A nanobody against ribosomal protein S6e

The target is 30S ribosomal protein S6e from Halorussus.

Target sequence: MADFQVVVADPDSGATYQRDVDGQDANRFLGKTIGDEVDGGALGLDGYTVEITGGSDFAGRPMRGDVAGPNLKEVLLDGGVGYEPSRDGERKRITVRGGEVSDAVAQLNVKITETGDGDVEELLGEGGDGDEE

Starting nanobody, numbered sequentially along the chain: DVQLQESGGGLVQAGGSLRLSCAASGSVLRTYTVGWWRQAPGKEREFVARINRKGRIYLADSVKGRFTISIDSAENTLALQMNRLKPEDTAVYYCFAFNGQTYWGQGTQVTVSS

Predicted structure:
């Protein structure tokens, strides 16, 4: 059963928002891959479209769009998501999560690619910045 | 910033029970997904149980019906009640907290003898 913290980037404003999704709303993301679009209705953004740009699993392993499927894979990296080399040509074997969304995923990063009616901040803003008590 | 301290591990015979505790701040327990992973020797760390920020509980199939996860708000602890323990439950158990970033405790050893 899927349970995601979704980080929503709004390119127009530069703001980001966070939405917890589970249940049926989370099911709309299962099986999608990095680069796919998802109806914003799952996030309370009726009429909007978002694109999956990345994510990570609950153990902190990053998703990579160039790794097929949803499973862990040890890859030899020379850079990119999951590895910054300390010098040119350095490579390291890193465990990454495939680019397909599964219930092992903890966080999804998305960006708005098509706007709907309404104001993003009003629709999502309650969870964006902390409410302190 | 996020500090997690596990306790309650030990040696127990198969069929027995053990209760793990993880001390954390009340703020972490209210605003993070919290839970448990475990790592057996020579194996990768595997998911055991979690409570998300909405209070929904998730359990690995291998522990459903045997393990119960809960938060004690008065004591600021996350608990894992482990019943009907099997030798394959032997592992270091890690408390974790997640809110965009994953934080781990130092782990507590659970050994189940047959």
């Amino acid at each position: 059963m899927a349970d995601f913290q979704v980080v929503v980037a709004d390119p127009d404003s530069g703001a980001t928002y966070q939405r917890d999704v589970d249940g049926q709303d989370a099911n709309r993301f299962l099986g999608k891959t990095i680069g796919d679009e998802v109806d914003g209705g799952a996030l309370g953004l009726d009429g909007y479209t978002v694109e999956i740009t990345g994510g990570s699993d609950f153990a902190g392993r990053p998703m990579r769009g160039d790794v097929a499927g949803p499973n862990l894979k040890e890859v030899l990296l020379d850079g990119g998501v999951g590895y910054e080399p300390s010098r040119d040509g350095e490579r390291k074997r890193i465990t990454v999560r495939g680019g397909e969304v599964s219930d092992a995923v903890a966080q999804l990063n998305v960006k708005i690619t098509e706007t709907g009616d309404g104001d993003v901040e009003e629709l999502l803003g309650e969870g964006g910045d902390g409410d302190e008590e | 910033d996020v500090q997690l301290q596990e306790s309650g591990g030990g040696l127990v015979q198969a069929g027995g029970s053990l209760r793990l505790s993880c001390a954390a701040s009340g703020s972490v327990l209210r605003t993070y997904t919290v839970g448990w992973w475990r790592q057996a020797p020579g194996k990768e760390r595997e998911f055991v149980a979690r409570i998300n920020r909405k209070g929904r509980i998730y359990l690995a199939d291998s522990v459903k019906g045997r393990f119960t996860i809960s938060i004690d708000s008065a004591e600021n602890t996350l608990a894992l009640q482990m019943n009907r323990l099997k030798p394959e439950d032997t592992a270091v158990y890690y408390c974790f907290a997640f809110n965009g970033q994953t934080y781990w405790g130092q782990g507590t050893q659970v050994t189940v003898s047959s």

None of these binders has been made or assayed, so every structure and outcome is a computed prediction.

The first step applies four swaps to the nanobody: Asn52Ser, Phe98Tyr, Asn99Arg and Gly100Arg. In CDR2, Asn52 hydrogen-bonds to the target's Asp3 and Asp22. In CDR3, Phe98 rests against target residues Gln5, Phe58, Ala106 and Gln107, Asn99 grazes Gln5 and Gln18, and the Gly100 backbone hydrogen-bonds to Gln5. The variant is far inferior by the score. It has no reliable binding pose, so the cause cannot be traced, and the starting sequence remains the working design.

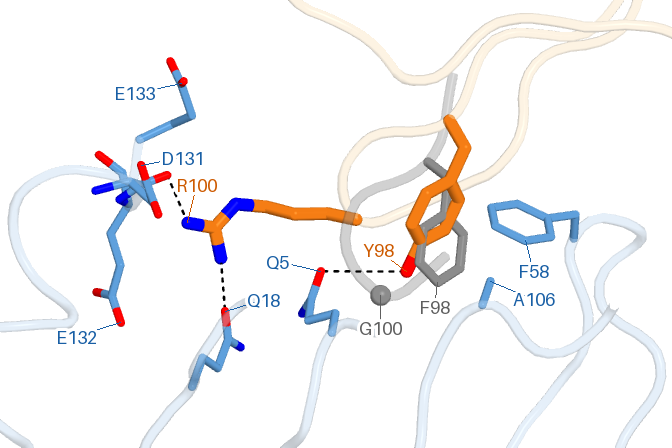
Phe98Tyr and Gly100Arg near target Gln5, Gln18, Phe58 and Ala106, with old side chains gray, new ones orange and target residues blue. Only one of the repeated predictions is pictured each time, with dashes for its possible hydrogen bonds; the text counts only contacts that most of the models share.

The next step combines Asn52Gly, Arg56His, Gly100Ser and Thr102Ala. Besides the two hydrogen-bonding positions just described, it alters Arg56, which meets target Met1 and forms a salt bridge with Asp22, and Thr102, which hydrogen-bonds to the target's Phe58 backbone and touches Ala59. By the score, this too is far inferior. No dependable complex emerges, perhaps because so many polar contacts are given up together.

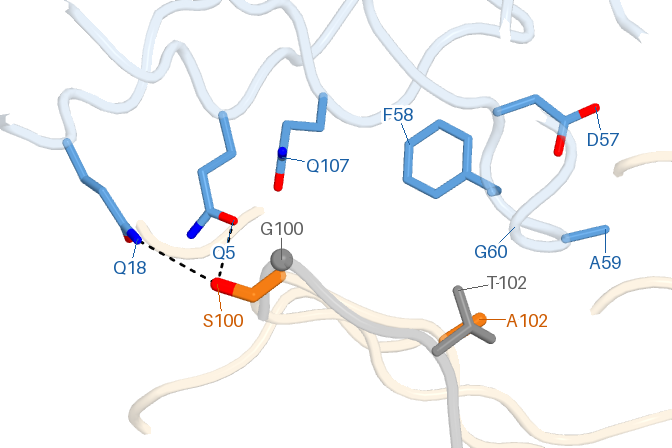
Gly100Ser and Thr102Ala with target Gln5, Gln18, Phe58 and Ala59.

Arg50Val, Arg56Asn, Phe98Leu and Gly100Leu follow. The newly tested residue, Arg50, pairs with target Asp3 and lies against target Phe58. The result is far inferior by the score, and its placement is uncertain. Removing two positive charges beside aspartates could contribute, as could losing the ring at 98, but the effects cannot be separated.

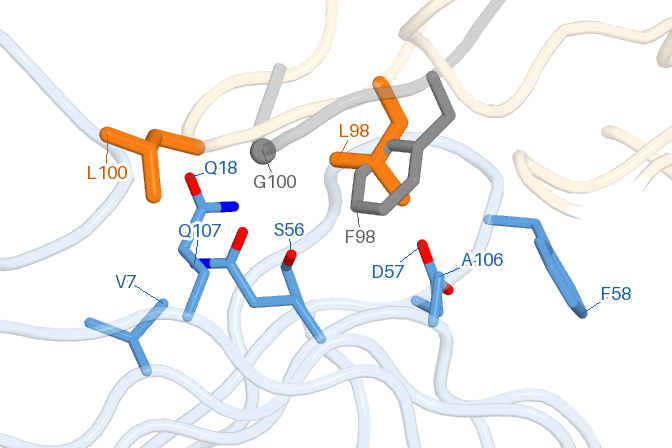
Phe98Leu and Gly100Leu with target Val7, Gln18, Phe58 and Gln107.

Val28Ile and Tyr32Phe, at CDR1 positions with no lasting target contact, are tried with Thr102Pro, which replaces the hydrogen-bond partner of the target's Phe58 backbone. This variant is superior by the score and becomes the working design. Pro102 gives up that bond but sits against target Ala59 and Gly60, and the nanobody's Phe98 gains a backbone hydrogen bond to Gln5. Proline restricts backbone motion and may steady CDR3, although the CDR1 swaps, still away from the target, could help indirectly.

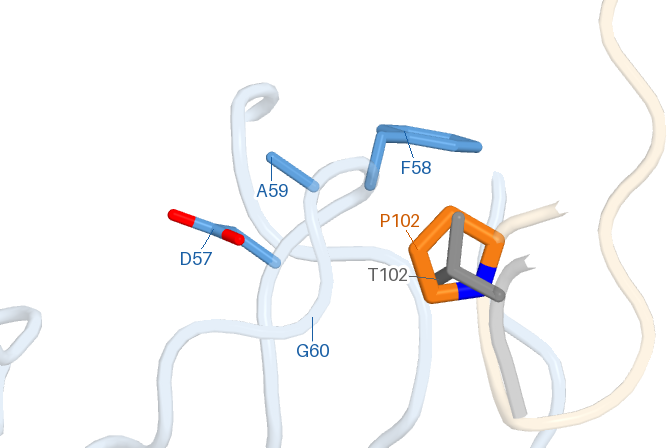
Thr102Pro beside target Asp57, Phe58, Ala59 and Gly60.

The following step makes Asn52Ser, Arg53Ala, Arg56Ile and Pro102Ala. Arg53 leans on target Gln5 and forms a salt bridge with Asp20, while Arg56 now only brushes Asp22 and Gly23. The score puts the variant far below the working design. Its pose is unresolved, plausibly because CDR2 loses much of its attraction to the target's acidic strands.

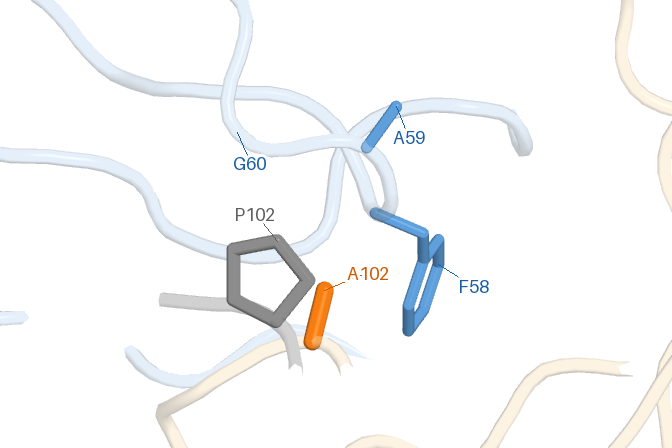
Pro102Ala with target Phe58, Ala59 and Gly60.

Asn52Asp, Phe96Leu and Pro102Gly come next. They alter the amide that links target Asp3 and Asp22, a CDR3 ring that contacts target Phe58, and the proline against Ala59 and Gly60. The combination is far inferior by the score and cannot be placed with confidence. Aspartate at 52 is a natural suspect, since it trades a hydrogen-bond donor for a negative charge between two others, but it is not tested alone.

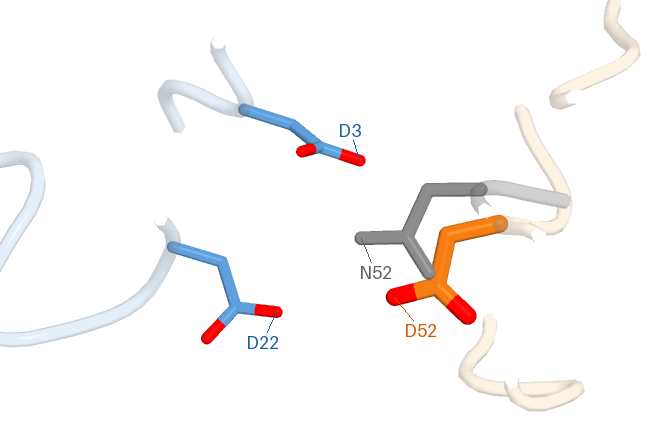
Asn52Asp with target Asp3 and Asp22.

Another step puts Asn52Tyr, Arg53Leu and Tyr58Trp into CDR2. Asn52 and Arg53 engage the target's aspartates, and the nanobody's Tyr58 lies against target Met1 and Asp3. Again the design is far inferior by the score. No trustworthy pose is found, and bulky, greasier residues may simply be a poor match for this charged patch.

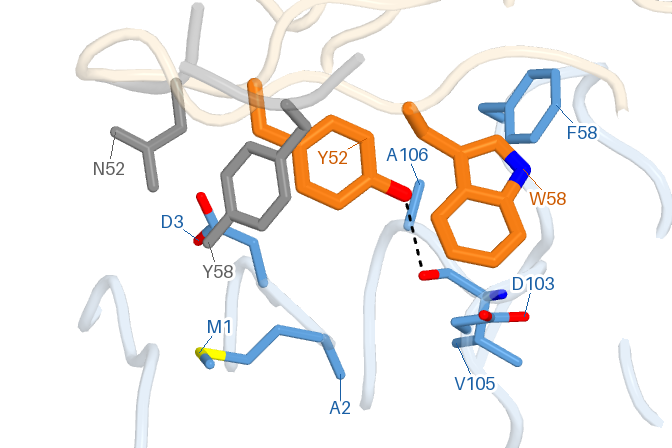
Asn52Tyr and Tyr58Trp near target Met1, Ala2, Asp3 and Phe58.

Phe96Glu alone replaces one of the rings touching target Phe58. It proves far inferior by the score, with no credible docking arrangement. A carboxylate is costly to remove from water and gains little against a phenyl ring, which suggests that this position needs a nonpolar side chain.

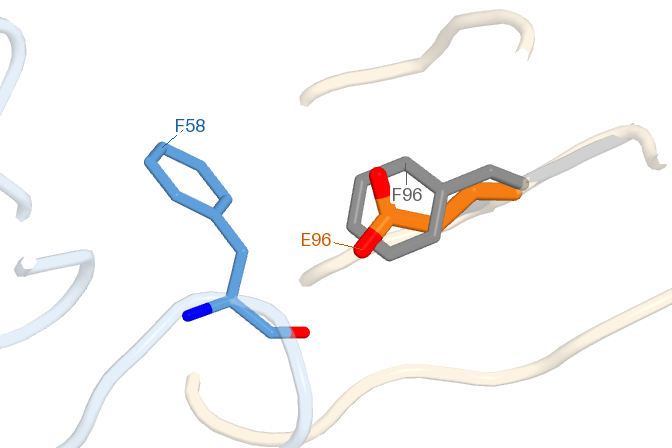
Phe96Glu, overlaid on the earlier design's pose, with target Phe58.

Arg56Phe changes a residue that only skims target Asp22 and Gly23 in the working design. By the score, the variant is far inferior. The new ring settles against Asp22, and the backbone bond from the nanobody's Phe98 to Gln5 disappears. Arginine probably offers a charge attraction even without close contact, whereas a ring shields the carboxylate without compensating it.

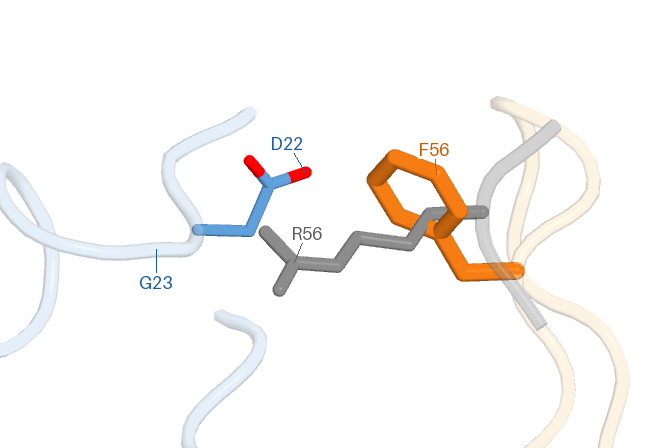
Arg56Phe beside target Asp22 and Gly23.

Arg53Phe takes out the side chain that reaches across target Gln5 to Asp20. This single swap is far inferior by the score and leaves the binding mode undefined. Phenylalanine keeps considerable bulk but cannot form a salt bridge, so the missing charge is a likely cause.

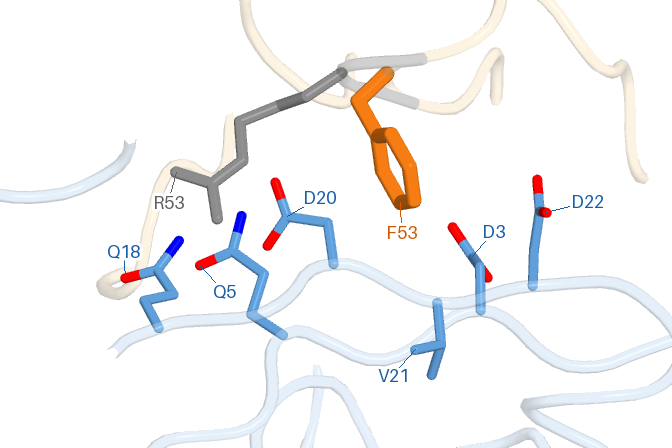
Arg53Phe with target Gln5, Gln18, Asp20 and Asp22.

Pro102Ala is now tried by itself, at the residue resting on target Ala59 and Gly60. The score rates it far inferior. Alanine makes only faint contact with the target's loop from Phe58 to Gly60. It seems too small to fill a space where both threonine and proline make firmer contact, and it lacks proline's rigidity.

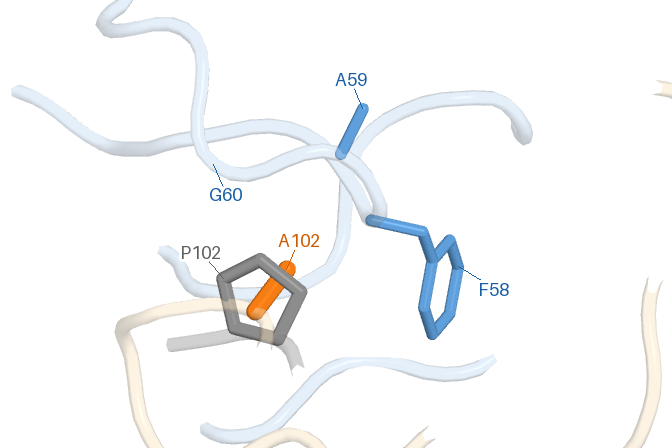
Pro102Ala next to target Phe58, Ala59 and Gly60.

Asn52Ser, Phe98Tyr and Asn99Arg return, this time with Gly100 untouched. They alter the link to target Asp3 and Asp22, the ring among Gln5, Phe58, Ala106 and Gln107, and a light contact with Gln5 and Gln18. The variant is far inferior by the score and has no settled pose. Serine may be too short to reach both aspartates, or tyrosine's hydroxyl may fit poorly, but neither idea is tested separately.

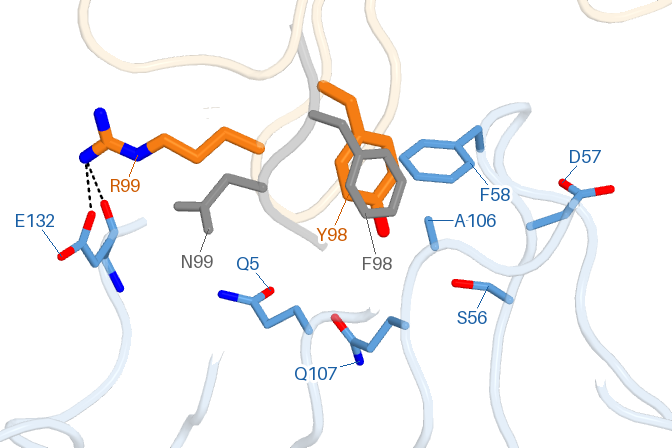
Phe98Tyr and Asn99Arg near target Gln5, Phe58, Ala106 and Gln107.

Arg53Ser puts a small polar residue in place of the salt-bridge partner of target Asp20. It is far inferior by the score, and the complex is again uncertain. Polarity alone appears insufficient, since serine has neither arginine's reach nor its charge.

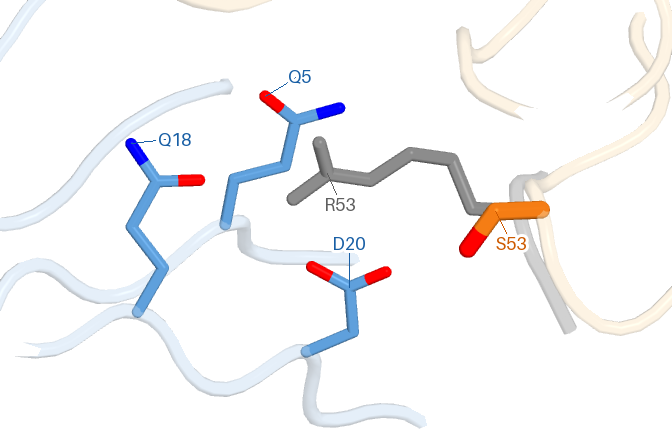
Arg53Ser, overlaid on the earlier design's pose, with target Gln5, Gln18 and Asp20.

The next step joins Asn52Arg, Leu59Trp, Phe98Lys and Asn99Gln. Leu59 has no persistent target contact and Asn99 very little, whereas Asn52 and Phe98 each engage several target residues. The outcome is far inferior by the score, with no convincing pose. Arginine may be too long for the space between the aspartates, and lysine would bring a charge up against target Phe58 and Ala106.

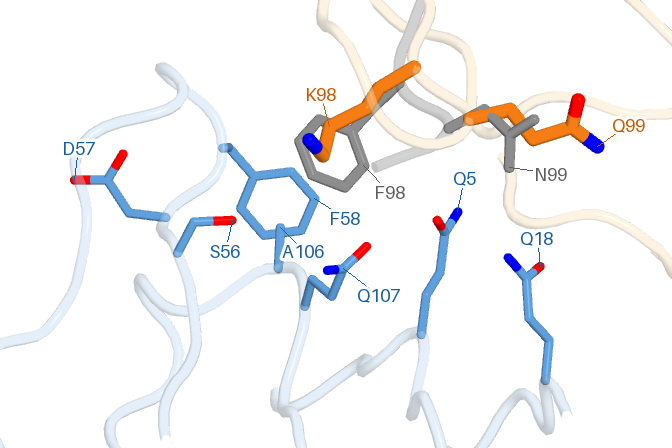
Phe98Lys and Asn99Gln, overlaid on the earlier design's pose, with target Gln5, Gln18, Phe58 and Ala106.

Asn52Ser, Gly100Leu and Pro102Ala then change the residues contacting the target's aspartate pair, Gln5 and Ala59–Gly60 loop, respectively. Together they are far inferior by the score, and the nanobody's position is unresolved. Pro102Ala is damaging on its own, so this says little about leucine at 100.

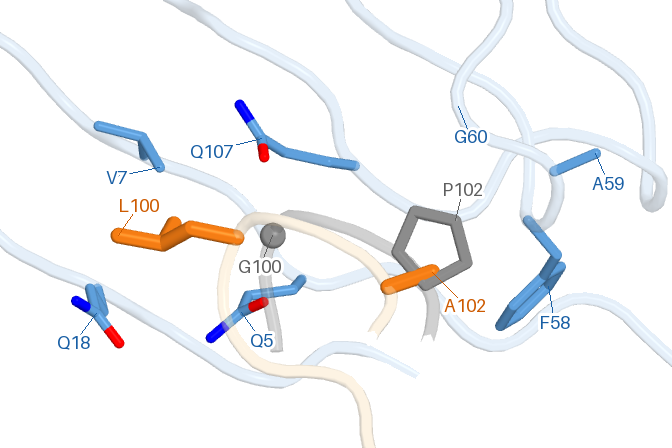
Gly100Leu and Pro102Ala with target Gln5, Val7, Gln18, Ala59 and Gly60.

Arg53Tyr offers a ring with a hydroxyl where arginine contacts target Gln5 and Asp20. The score again marks the swap as far inferior, and no reliable pose results. With phenylalanine, serine and tyrosine each falling short alone, a long, positively charged side chain looks like the requirement.

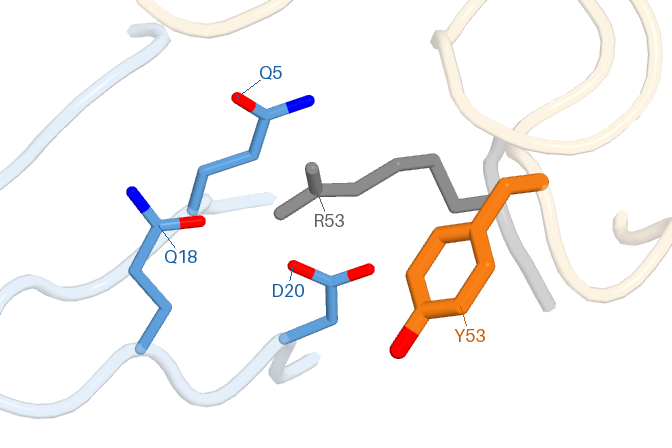
Arg53Tyr, overlaid on the earlier design's pose, with target Gln5, Gln18 and Asp20.

Gly100Phe adds a side chain where the nanobody has only a backbone hydrogen bond to target Gln5. The variant is superior by the score and takes over as the working design. The bond survives, and the ring lies against target Gln5, Val7, Gln18 and Gln107. It likely helps by covering strand surface that glycine leaves bare, since valine and the carbon stems of glutamines both offer nonpolar contact.

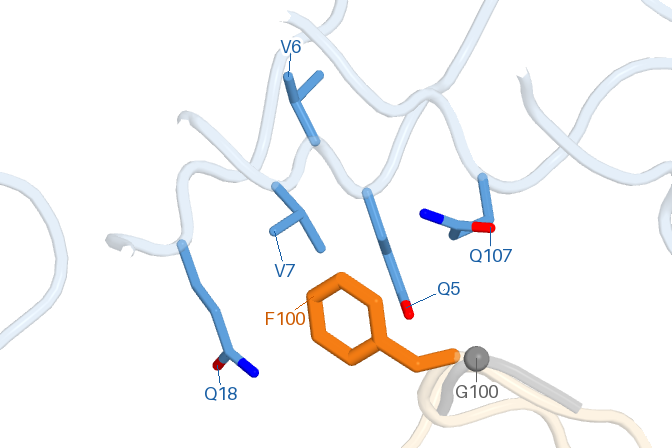
Gly100Phe with target Gln5, Val7, Gln18 and Gln107.

Arg50Tyr, Tyr58Phe, Phe96Leu and Phe100Leu are made together. Arg50 has its salt bridge to target Asp3 and, like Phe96, touches target Phe58. Tyr58 meets target Met1 and Asp3, and Phe100 covers the patch around Val7. This design is superior by the score, and all four swaps are kept. Tyr50 hydrogen-bonds to Asp3 while lying against it and target Phe58, and the nanobody's new Phe58 retains the Met1 and Asp3 contacts. Leu96 still touches target Phe58, as Pro102 now does. Leu100 keeps the backbone bond and the contacts with Val7, Gln18 and Gln107. Tyrosine may suit a site that is part acidic and part aromatic, though no single swap can be credited. Both leucines appeared in inferior combinations earlier, a reminder that a poor combination does not condemn every member.

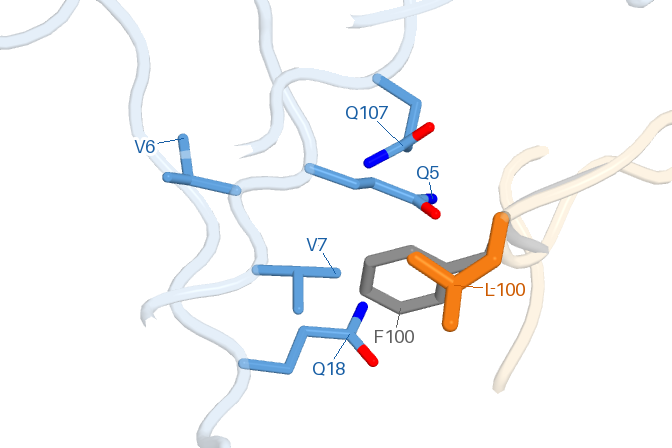
Phe100Leu with target Gln5, Val7, Gln18 and Gln107.

This last design is the best overall, far superior to the start by the score and with a confidently predicted interface. It carries Val28Ile, Tyr32Phe, Arg50Tyr, Tyr58Phe, Phe96Leu, Gly100Leu and Thr102Pro.

Final sequence: DVQLQESGGGLVQAGGSLRLSCAASGSILRTFTVGWWRQAPGKEREFVAYINRKGRIFLADSVKGRFTISIDSAENTLALQMNRLKPEDTAVYYCLAFNLQPYWGQGTQVTVSS

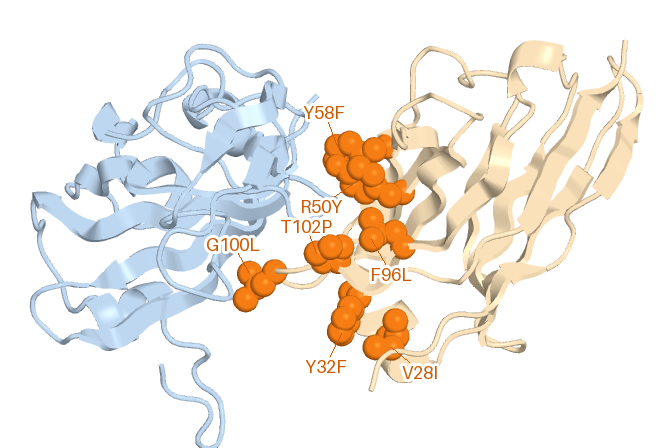
The whole final complex, with the target pale blue, the nanobody pale orange and side chains that differ from the start as orange spheres.

Against the target's Asp3, Asp20 and Asp22, the predictions favor a positively charged, hydrogen-bonding CDR2. Arg53 pairs with Asp20, Lys54 and Arg56 pair with Asp22, and Asn52 links Asp3 to Asp22. Every variant lacking Asn52 fares badly, although that position is never changed alone. Position 50 can do without a charge when tyrosine supplies a hydrogen bond and a ring.

Around the target's Phe58, the predictions favor nonpolar side chains: Trp37, Phe98, and leucine or phenylalanine at 96, with Pro102 and Trp104 against the adjoining loop. Along the target's strands, they favor leucine or phenylalanine at 100 to cover Val7, while Thr33 and the backbones of residues 98 and 100 hydrogen-bond to Gln5. The swaps to avoid are those that remove the charge at 53 or 56, put an acid at 96, or shrink Pro102 to alanine.